# Fitting a minibinder to a DUF4390 domain-containing protein

A tryptophan on a helix of the target, a DUF4390 domain-containing protein from unclassified Gemmatimonadota, offers a broad aromatic face to a 94-residue helical minibinder. All structures and binding outcomes here are computed predictions, not measurements.

Target: MARVLLRHAIVLSLALPAGLTAQSPTLTVTLQTTTPRVRSTGLLADGKFVGLMRSGFPLRLHYRLELWKVRRSWFDQFVREVSWDVVARNDPLADDFVLLRPGGGRSLTRYATPEELAAALEIPYTVTVRPEASGAGSGRYYFVARLEVTTLNDTDLRELSSWLSGDVGPAVSGEGNFGAALARGAQRVLVRLAGLPRLQLEARSPTIRIDGR

Starting binder: MSDYKKLSKRLIKRIKNLLELFGNDDFKEDIVELVKDVLSDDDFRENPKKALKKAIKKILKRAKERKIKLSKEQINMIAYPFFRFFKELEEEKE

Here is the predicted structure of the unmutated complex.
Amino acid sequence: MARVLLRHAIVLSLALPAGLTAQSPTLTVTLQTTTPRVRSTGLLADGKFVGLMRSGFPLRLHYRLELWKVRRSWFDQFVREVSWDVVARNDPLADDFVLLRPGGGRSLTRYATPEELAAALEIPYTVTVRPEASGAGSGRYYFVARLEVTTLNDTDLRELSSWLSGDVGPAVSGEGNFGAALARGAQRVLVRLAGLPRLQLEARSPTIRIDGR
Amino acid sequence: MSDYKKLSKRLIKRIKNLLELFGNDDFKEDIVELVKDVLSDDDFRENPKKALKKAIKKILKRAKERKIKLSKEQINMIAYPFFRFFKELEEEKE
């Protein structure tokens, strides 16, 4: 079963129409009956995140999946949310990539090339959130997935800011200094002030109807 | 290979990769040599916060001497590999 990715590559050789390029990152949410599957593609395509990982910056993928219920004459109802993190990093001495995924006991996998890492990042995540099990009753539901990709973690940013505060901090950050931004604790502000690339994607599933009972 | 030596090689490779990402090859050799000098200083490994500040100040001084303009973002990105070096060194000693 883990060999599905290899067989996908073989099939690709038979389909030479004007192909989709994976140059733009995309996020999709599909449904297997009522169970959502979240997939991202093209995250590493422009090479910038790979270059940053090779420079010692971890790549953090923060996924959020929201379940919503449609209401006829009112705002849609937020039902529940699930989130998870995927972390990728590079070891330049071993010349490989390490991917940490959520799971029992936190799954760790190594990949020799950025292409293999990219393929692993494109494997859909099946999320065990079903509208019929939510307690919100019959009606129409949809999922919204959000992905935020950053290249620093919050703990490192806070500690680095502490180390640089004082006589070096203003020179390093200028007017919107790195240390002051980290003291306020706003992750989006911290990433922007550090000047590191950041990616945000959003996608919706089809709306599905859950029959009463 | 000793933990300090191994981690020093990792830091140097990370800095080289970062400077290649910046596209400033002339400054790369200057910074790599400065990093090697800093890593050979015994005081550097004993106080990580002071050592990081000292390393960044030296990099800024060298850039000014060479009339090389580093953006604030580039300076922040250079500080991170040094921070990781010290964190990894602490983890190895525990």

Initially, binder helices 4 and 5 surround that tryptophan, Trp163, while helix 1 lies along the target's Ser55, Pro92 and Leu93. Each step makes substitutions in the template, the best binder so far, and is compared with it.

## Step 1

Q: With asparagine 76 to glutamine and tyrosine 80 to leucine, does the binder hold on as well as before?

A: No, it is predicted to hold less well, and the template stays. On helix 5, Asn76 touches target Val172 and Phe178, while Tyr80 lies against target Phe57, Leu152 and Leu160 and hydrogen-bonds to Asp156. The variant cannot be placed reliably. Losing tyrosine's ring and hydroxyl is a plausible cause, though glutamine may contribute.

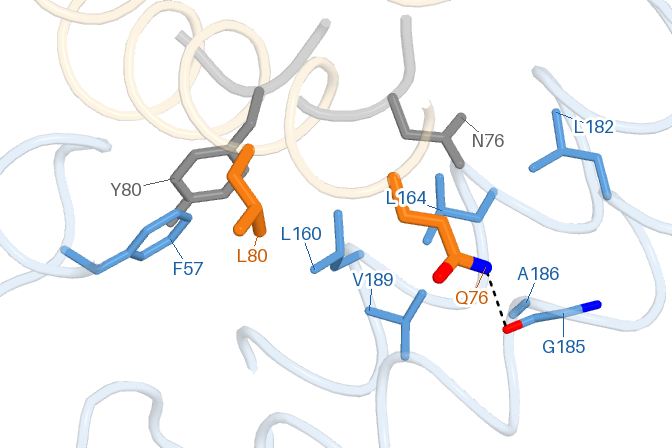
Tyrosine 80 to leucine and asparagine 76 to glutamine, with old side chains gray, new ones orange and target residues, including Phe57 and Leu160, blue. Only one of the repeated predictions is pictured each time, with dashes for its possible hydrogen bonds; only those that persist from model to model count as bonds in the text.

## Step 2

Q: Do lysine 49 to arginine and lysine 53 to leucine impair binding?

A: No, predicted binding is about the same, and neither is kept. On helix 4, Arg49 still meets target Trp163. Leu53 retains target Leu164, but its nonpolar side chain cannot make lysine's hydrogen bond to the Ser165 backbone, which seems dispensable here.

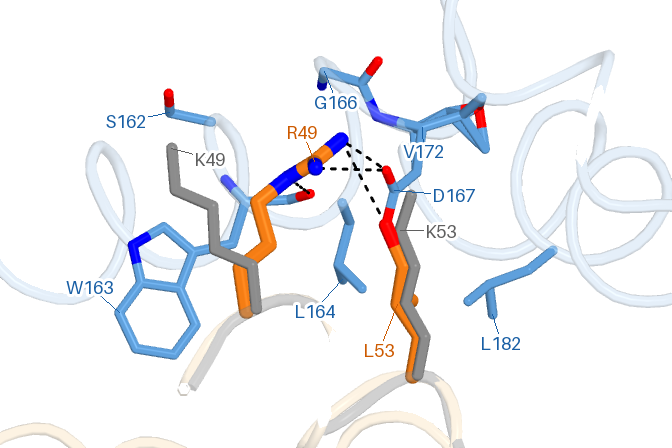
Lysine 53 to leucine and lysine 49 to arginine near target Trp163 and Leu164, with the old binder overlaid on the new pose.

## Step 3

Q: Does the binder lose or gain affinity with proline 48 to valine, tyrosine 80 to serine and phenylalanine 83 to serine?

A: It loses a great deal of predicted affinity, so the template stands. Binder Pro48 and Phe83 both touch target Trp163, and the rings at 80 and 83 share target Leu160. No dependable pose emerges, probably because small polar serines leave this hydrophobic surface uncovered.

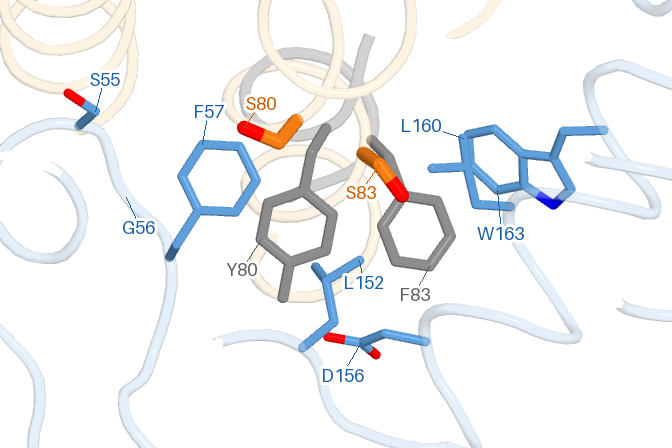
Phenylalanine 83 to serine and tyrosine 80 to serine, overlaid on the earlier pose near target Phe57, Leu160 and Trp163.

## Step 4

Q: What consequence do lysine 61 to glutamate and asparagine 76 to leucine have for binding?

A: Predicted binding becomes stronger, and both enter the template. Position 61 has no stable target contact before or after. Leu76 trades asparagine's partners for target Leu160 and Leu196, and binder Lys53 and Ile56 pick up target Trp163. A leucine among leucines is the likelier source of the gain, although it is not tested alone.

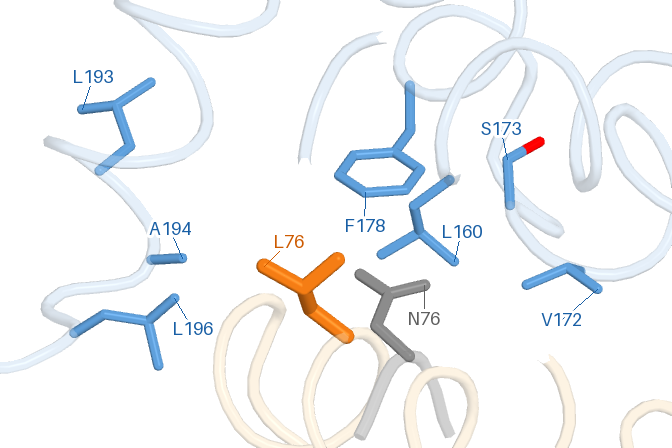
Asparagine 76 to leucine near target Leu160, Phe178 and Leu196.

## Step 5

Q: Would binding suffer with lysine 13 to valine, tyrosine 80 to arginine and phenylalanine 82 to isoleucine?

A: Yes, modelled binding suffers severely, and none is kept. In the template, Lys13 hydrogen-bonds to the target's Pro92 backbone and Phe82 only grazes target Trp163. The variant's placement is uncertain, but a charged arginine probably suits the largely nonpolar surroundings of position 80 poorly.

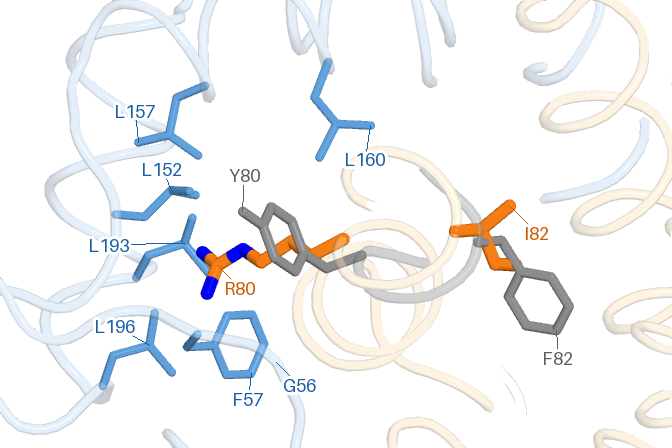
Tyrosine 80 to arginine and phenylalanine 82 to isoleucine, with target Phe57, Leu152 and Leu160.

## Step 6

Q: With arginine 14 to aspartate and proline 81 to tryptophan, does the binder hold on as well?

A: No, its predicted hold is far weaker, and the template stays. Binder Arg14 rests on target Ser55 and Gly56, and binder Pro81 brushes the same serine. Reversed charge or added bulk could disturb this patch, but without a trustworthy pose the cause remains open.

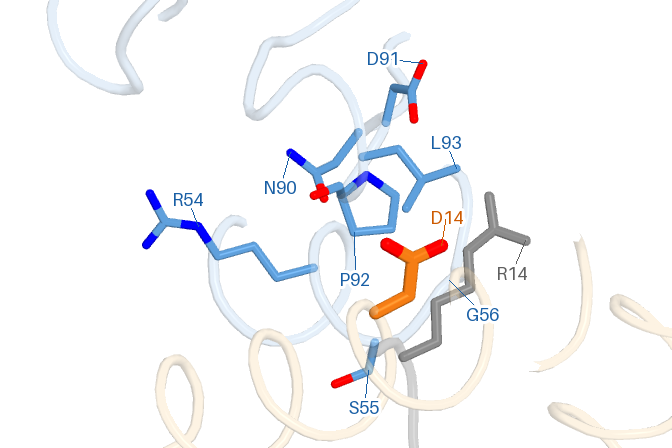
Arginine 14 to aspartate, overlaid on the earlier pose near target Ser55, Gly56 and Asp91.

## Step 7

Q: Do tyrosine 80 to serine and phenylalanine 86 to leucine impair binding?

A: Yes, predicted binding is badly impaired, and both are dropped. Helix 5 gives up two rings, one against target Phe57 and Leu152, the other against Trp163. The complex cannot be modelled with confidence, perhaps because the smaller side chains cover too little of these surfaces.

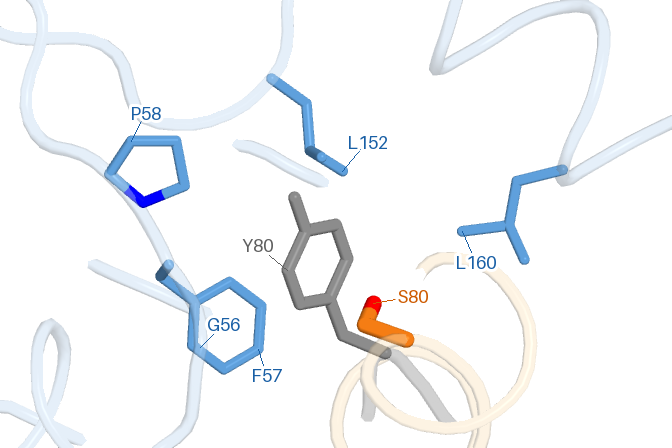
Tyrosine 80 to serine near target Phe57, Pro58 and Leu152.

## Step 8

Q: Is affinity lost or gained with arginine 10 to valine and phenylalanine 83 to valine?

A: Neither: predicted affinity hardly moves, so the template stands. On helix 1, Val10 keeps target Pro92 but lacks arginine's salt bridge to Asp91. Binder Val83 loses target Leu160 yet still reaches Glu159 and Trp163, suggesting that a smaller hydrophobic residue can serve here.

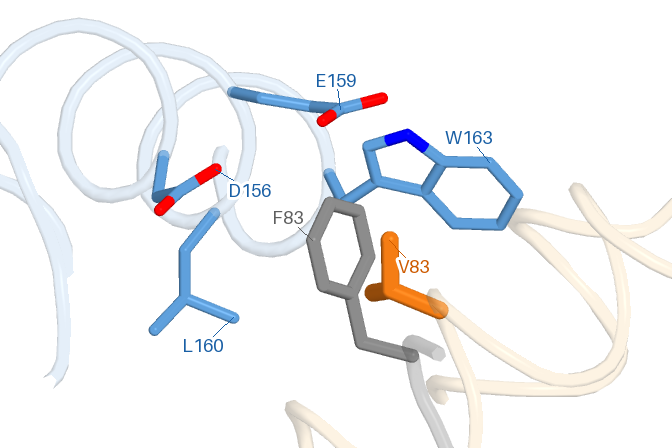
Phenylalanine 83 to valine near target Glu159, Leu160 and Trp163.

## Step 9

Q: What do leucine 18 to isoleucine and alanine 79 to methionine do to binding?

A: Computed binding becomes much weaker, and neither is kept. Binder Leu18 touches target Ser55 and hydrogen-bonds to it through its own backbone, while binder Ala79 sits against target Leu164. No reliable pose is found. Isoleucine's branch near the backbone or methionine's length may crowd a close fit.

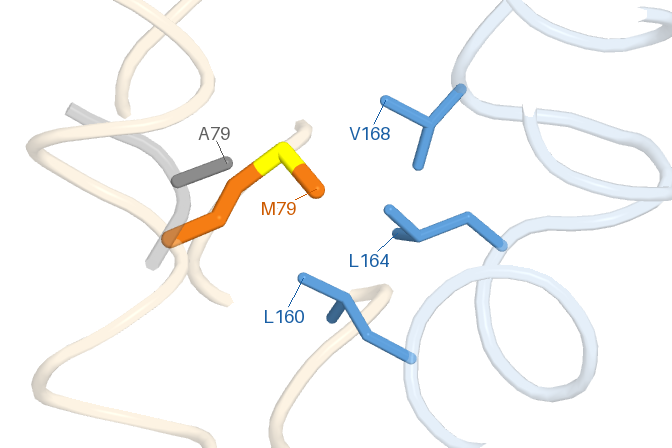
Alanine 79 to methionine near target Leu160, Leu164 and Val168.

## Step 10

Q: Would binding suffer with lysine 53 to phenylalanine, leucine 76 to tryptophan and tyrosine 80 to valine?

A: Yes, predicted binding falls sharply, and the template stays. Binder Phe53 and Trp76 both reach target Leu164, but lysine's hydrogen bond to the Trp163 backbone disappears. Of tyrosine's target partners, Val80 retains only Phe57. Large rings elsewhere apparently do not make up for these losses.

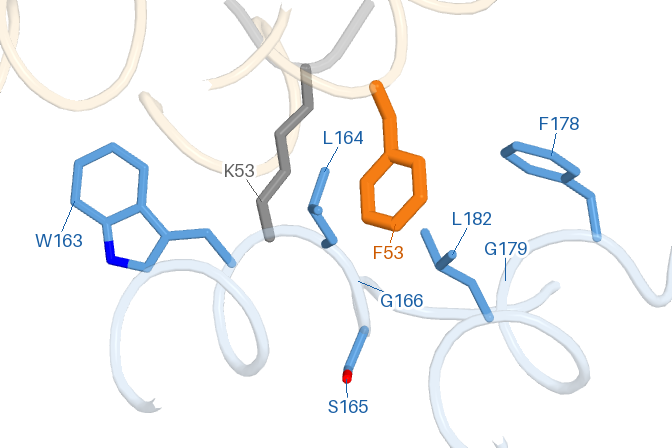
Lysine 53 to phenylalanine near target Trp163 and Leu164, with the old binder overlaid on the new pose.

## Step 11

Q: With lysine 49 to arginine, lysine 54 to glutamate and phenylalanine 86 to tyrosine, does the binder hold on as well?

A: Yes, it is predicted to hold even better, and all three join the template. Binder Arg49 and Tyr86 stay against target Trp163, and the arginine adds a hydrogen bond to its backbone. Position 54 has no lasting target contact. The new bond may help, but Arg49 brings no gain alongside Leu53 in step 2, so the credit belongs to the set.

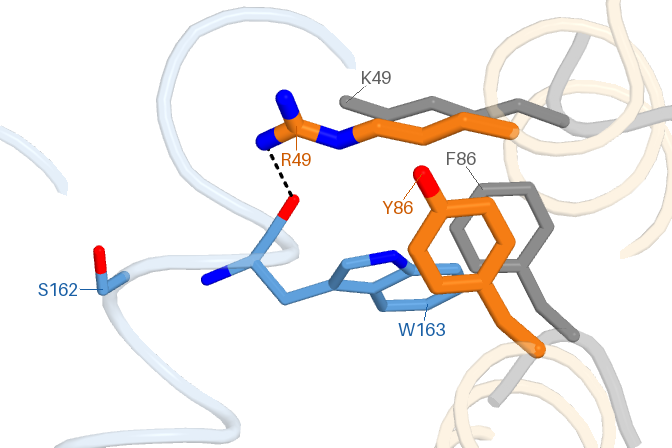
Lysine 49 to arginine and phenylalanine 86 to tyrosine near target Ser162 and Trp163.

## Step 12

Q: Do lysine 13 to arginine and phenylalanine 82 to leucine impair binding?

A: Yes, modelled binding is greatly impaired, and both are dropped. Binder Arg13 touches target Pro92 without lysine's hydrogen bond, and binder Leu82 loses a faint contact with target Trp163. These local changes hardly explain so large a drop. It may reflect hydrogen bonds lost elsewhere, from binder Leu18 and Arg49 to target Ser55 and Trp163, respectively.

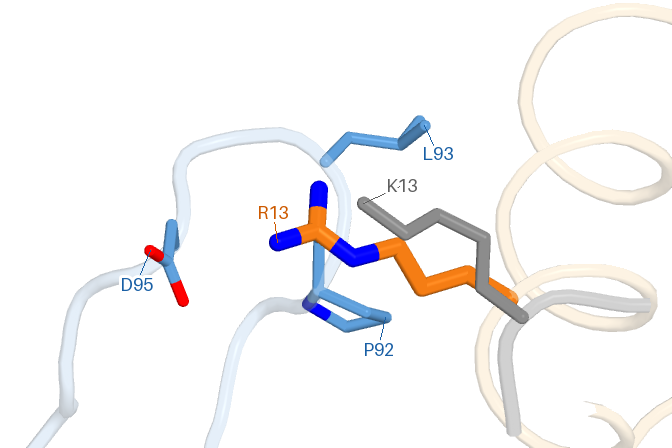
Lysine 13 to arginine near target Pro92, Leu93 and Asp95.

## Step 13

Q: Does the binder lose or gain affinity with aspartate 25 to threonine, lysine 72 to arginine and glutamate 73 to arginine?

A: Neither: predicted affinity is similar, and the template stands. Position 25, on helix 2, makes no stable target contact. On helix 5, Arg72 keeps target Phe178 and Arg73 keeps target Gly195. Neither position forms a salt bridge with the target, which may be why reversing the charge at 73 is tolerated here.

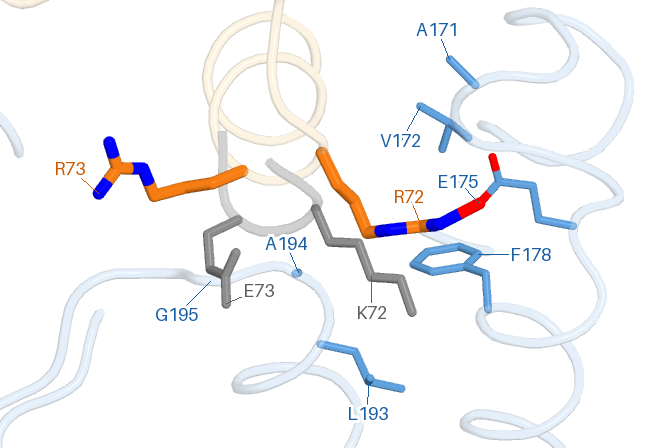
Glutamate 73 to arginine and lysine 72 to arginine near target Phe178, Ala194 and Gly195.

## Step 14

Q: What consequence do lysine 13 to isoleucine and proline 81 to valine have?

A: Predicted binding strengthens, and both are carried forward. The pose shifts, with binder Val81 meeting target Phe57 and binder Ile13 staying on target Pro92. Lysine's hydrogen bond goes, as does binder Arg10's salt bridge. Valine may improve hydrophobic packing, and removing proline may regularize helix 5, but the two substitutions are not tested separately.

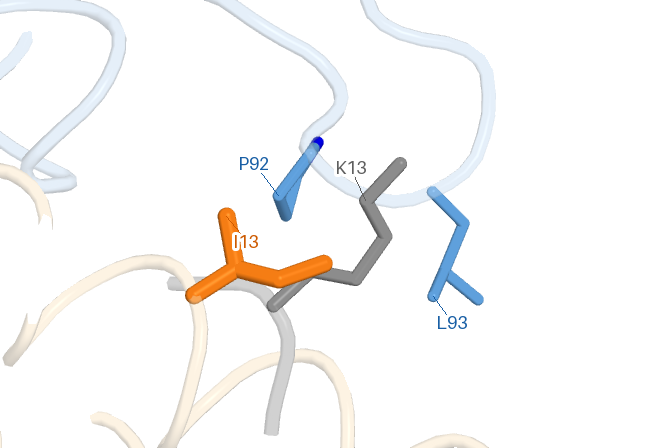
Lysine 13 to isoleucine near target Pro92 and Leu93.

## Step 15

Q: Would binding suffer with leucine 21 to phenylalanine and lysine 53 to leucine?

A: No, it is expected to hold about steady, and neither is kept. On helix 1, Phe21 adds target Lys48 to its contacts with Gly51 and Leu52. Binder Leu53 stays on target Trp163 but forfeits hydrogen bonds to the target backbone and a salt bridge with Asp167. Extra packing may offset those losses.

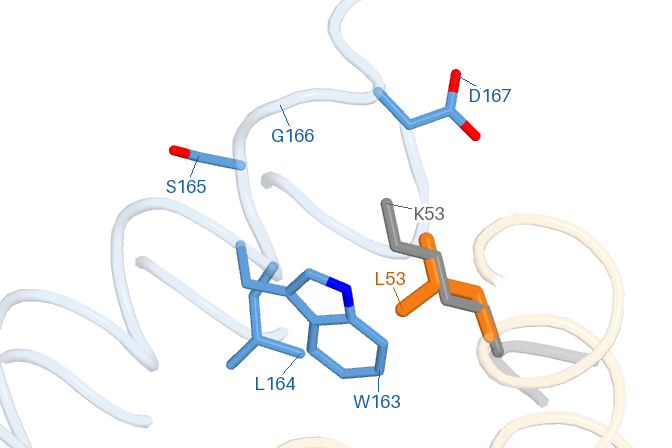
Lysine 53 to leucine near target Trp163, Leu164 and Asp167.

## Step 16

Q: With arginine 14 to tyrosine and glutamate 73 to lysine, does the binder hold on as well?

A: No, its predicted hold is far weaker, and the template stays. Binder Tyr14 gains target Pro92 and a hydrogen bond to the Asn90 backbone, while binder Lys73 finds no stable partner. However, the pose shifts, and binder Arg49 loses target Trp163 and Gly166. Since step 13 tolerates a positive charge at 73, tyrosine is the likelier cause.

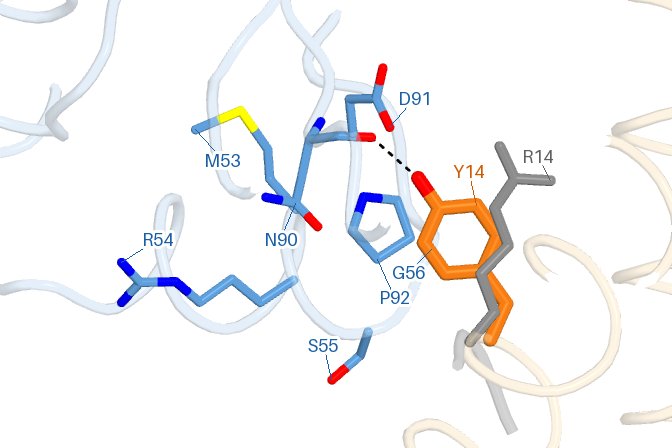
Arginine 14 to tyrosine near target Ser55, Asn90 and Pro92.

## The resulting design and its lessons

The best design is the template from step 14, predicted to bind far better than the start, with a confidently modelled interface. It carries Ile13, Arg49, Glu54, Glu61, Leu76, Val81 and Tyr86.

Final binder: MSDYKKLSKRLIIRIKNLLELFGNDDFKEDIVELVKDVLSDDDFRENPRKALKEAIKKILERAKERKIKLSKEQILMIAYVFFRFYKELEEEKE

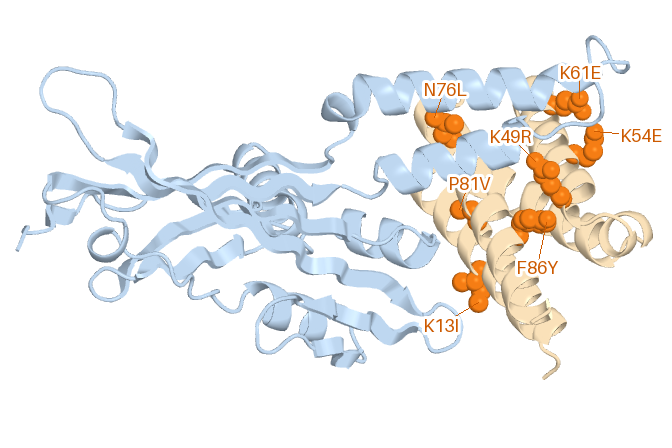
The whole final complex, with the target pale blue, the binder pale orange and side chains that differ from the start as orange spheres.

The predictions favor a hydrophobic face on binder helix 5: Tyr80 against target Phe57, Leu152 and Leu160, supported by moderate nonpolar side chains at 76 and 81. Around target Trp163, they favor an aromatic residue at binder position 86 and long hydrogen-bond donors at 49 and 53, although leucine is tolerated at 53, as is valine at 83. On helix 1, they favor keeping Arg14 and Leu18 against target Ser55, with nonpolar Ile13 on target Pro92.

Because every step combines substitutions, these preferences are inferences. The clearest warning is against replacing binder Tyr80, since every such variant has weaker predicted binding. The predictions also discourage replacing binder Arg14 or Phe82 and putting bulky side chains at 79 or 81. Overall, they favor well-fitted packing on the target's Phe57 and Trp163 over any single salt bridge.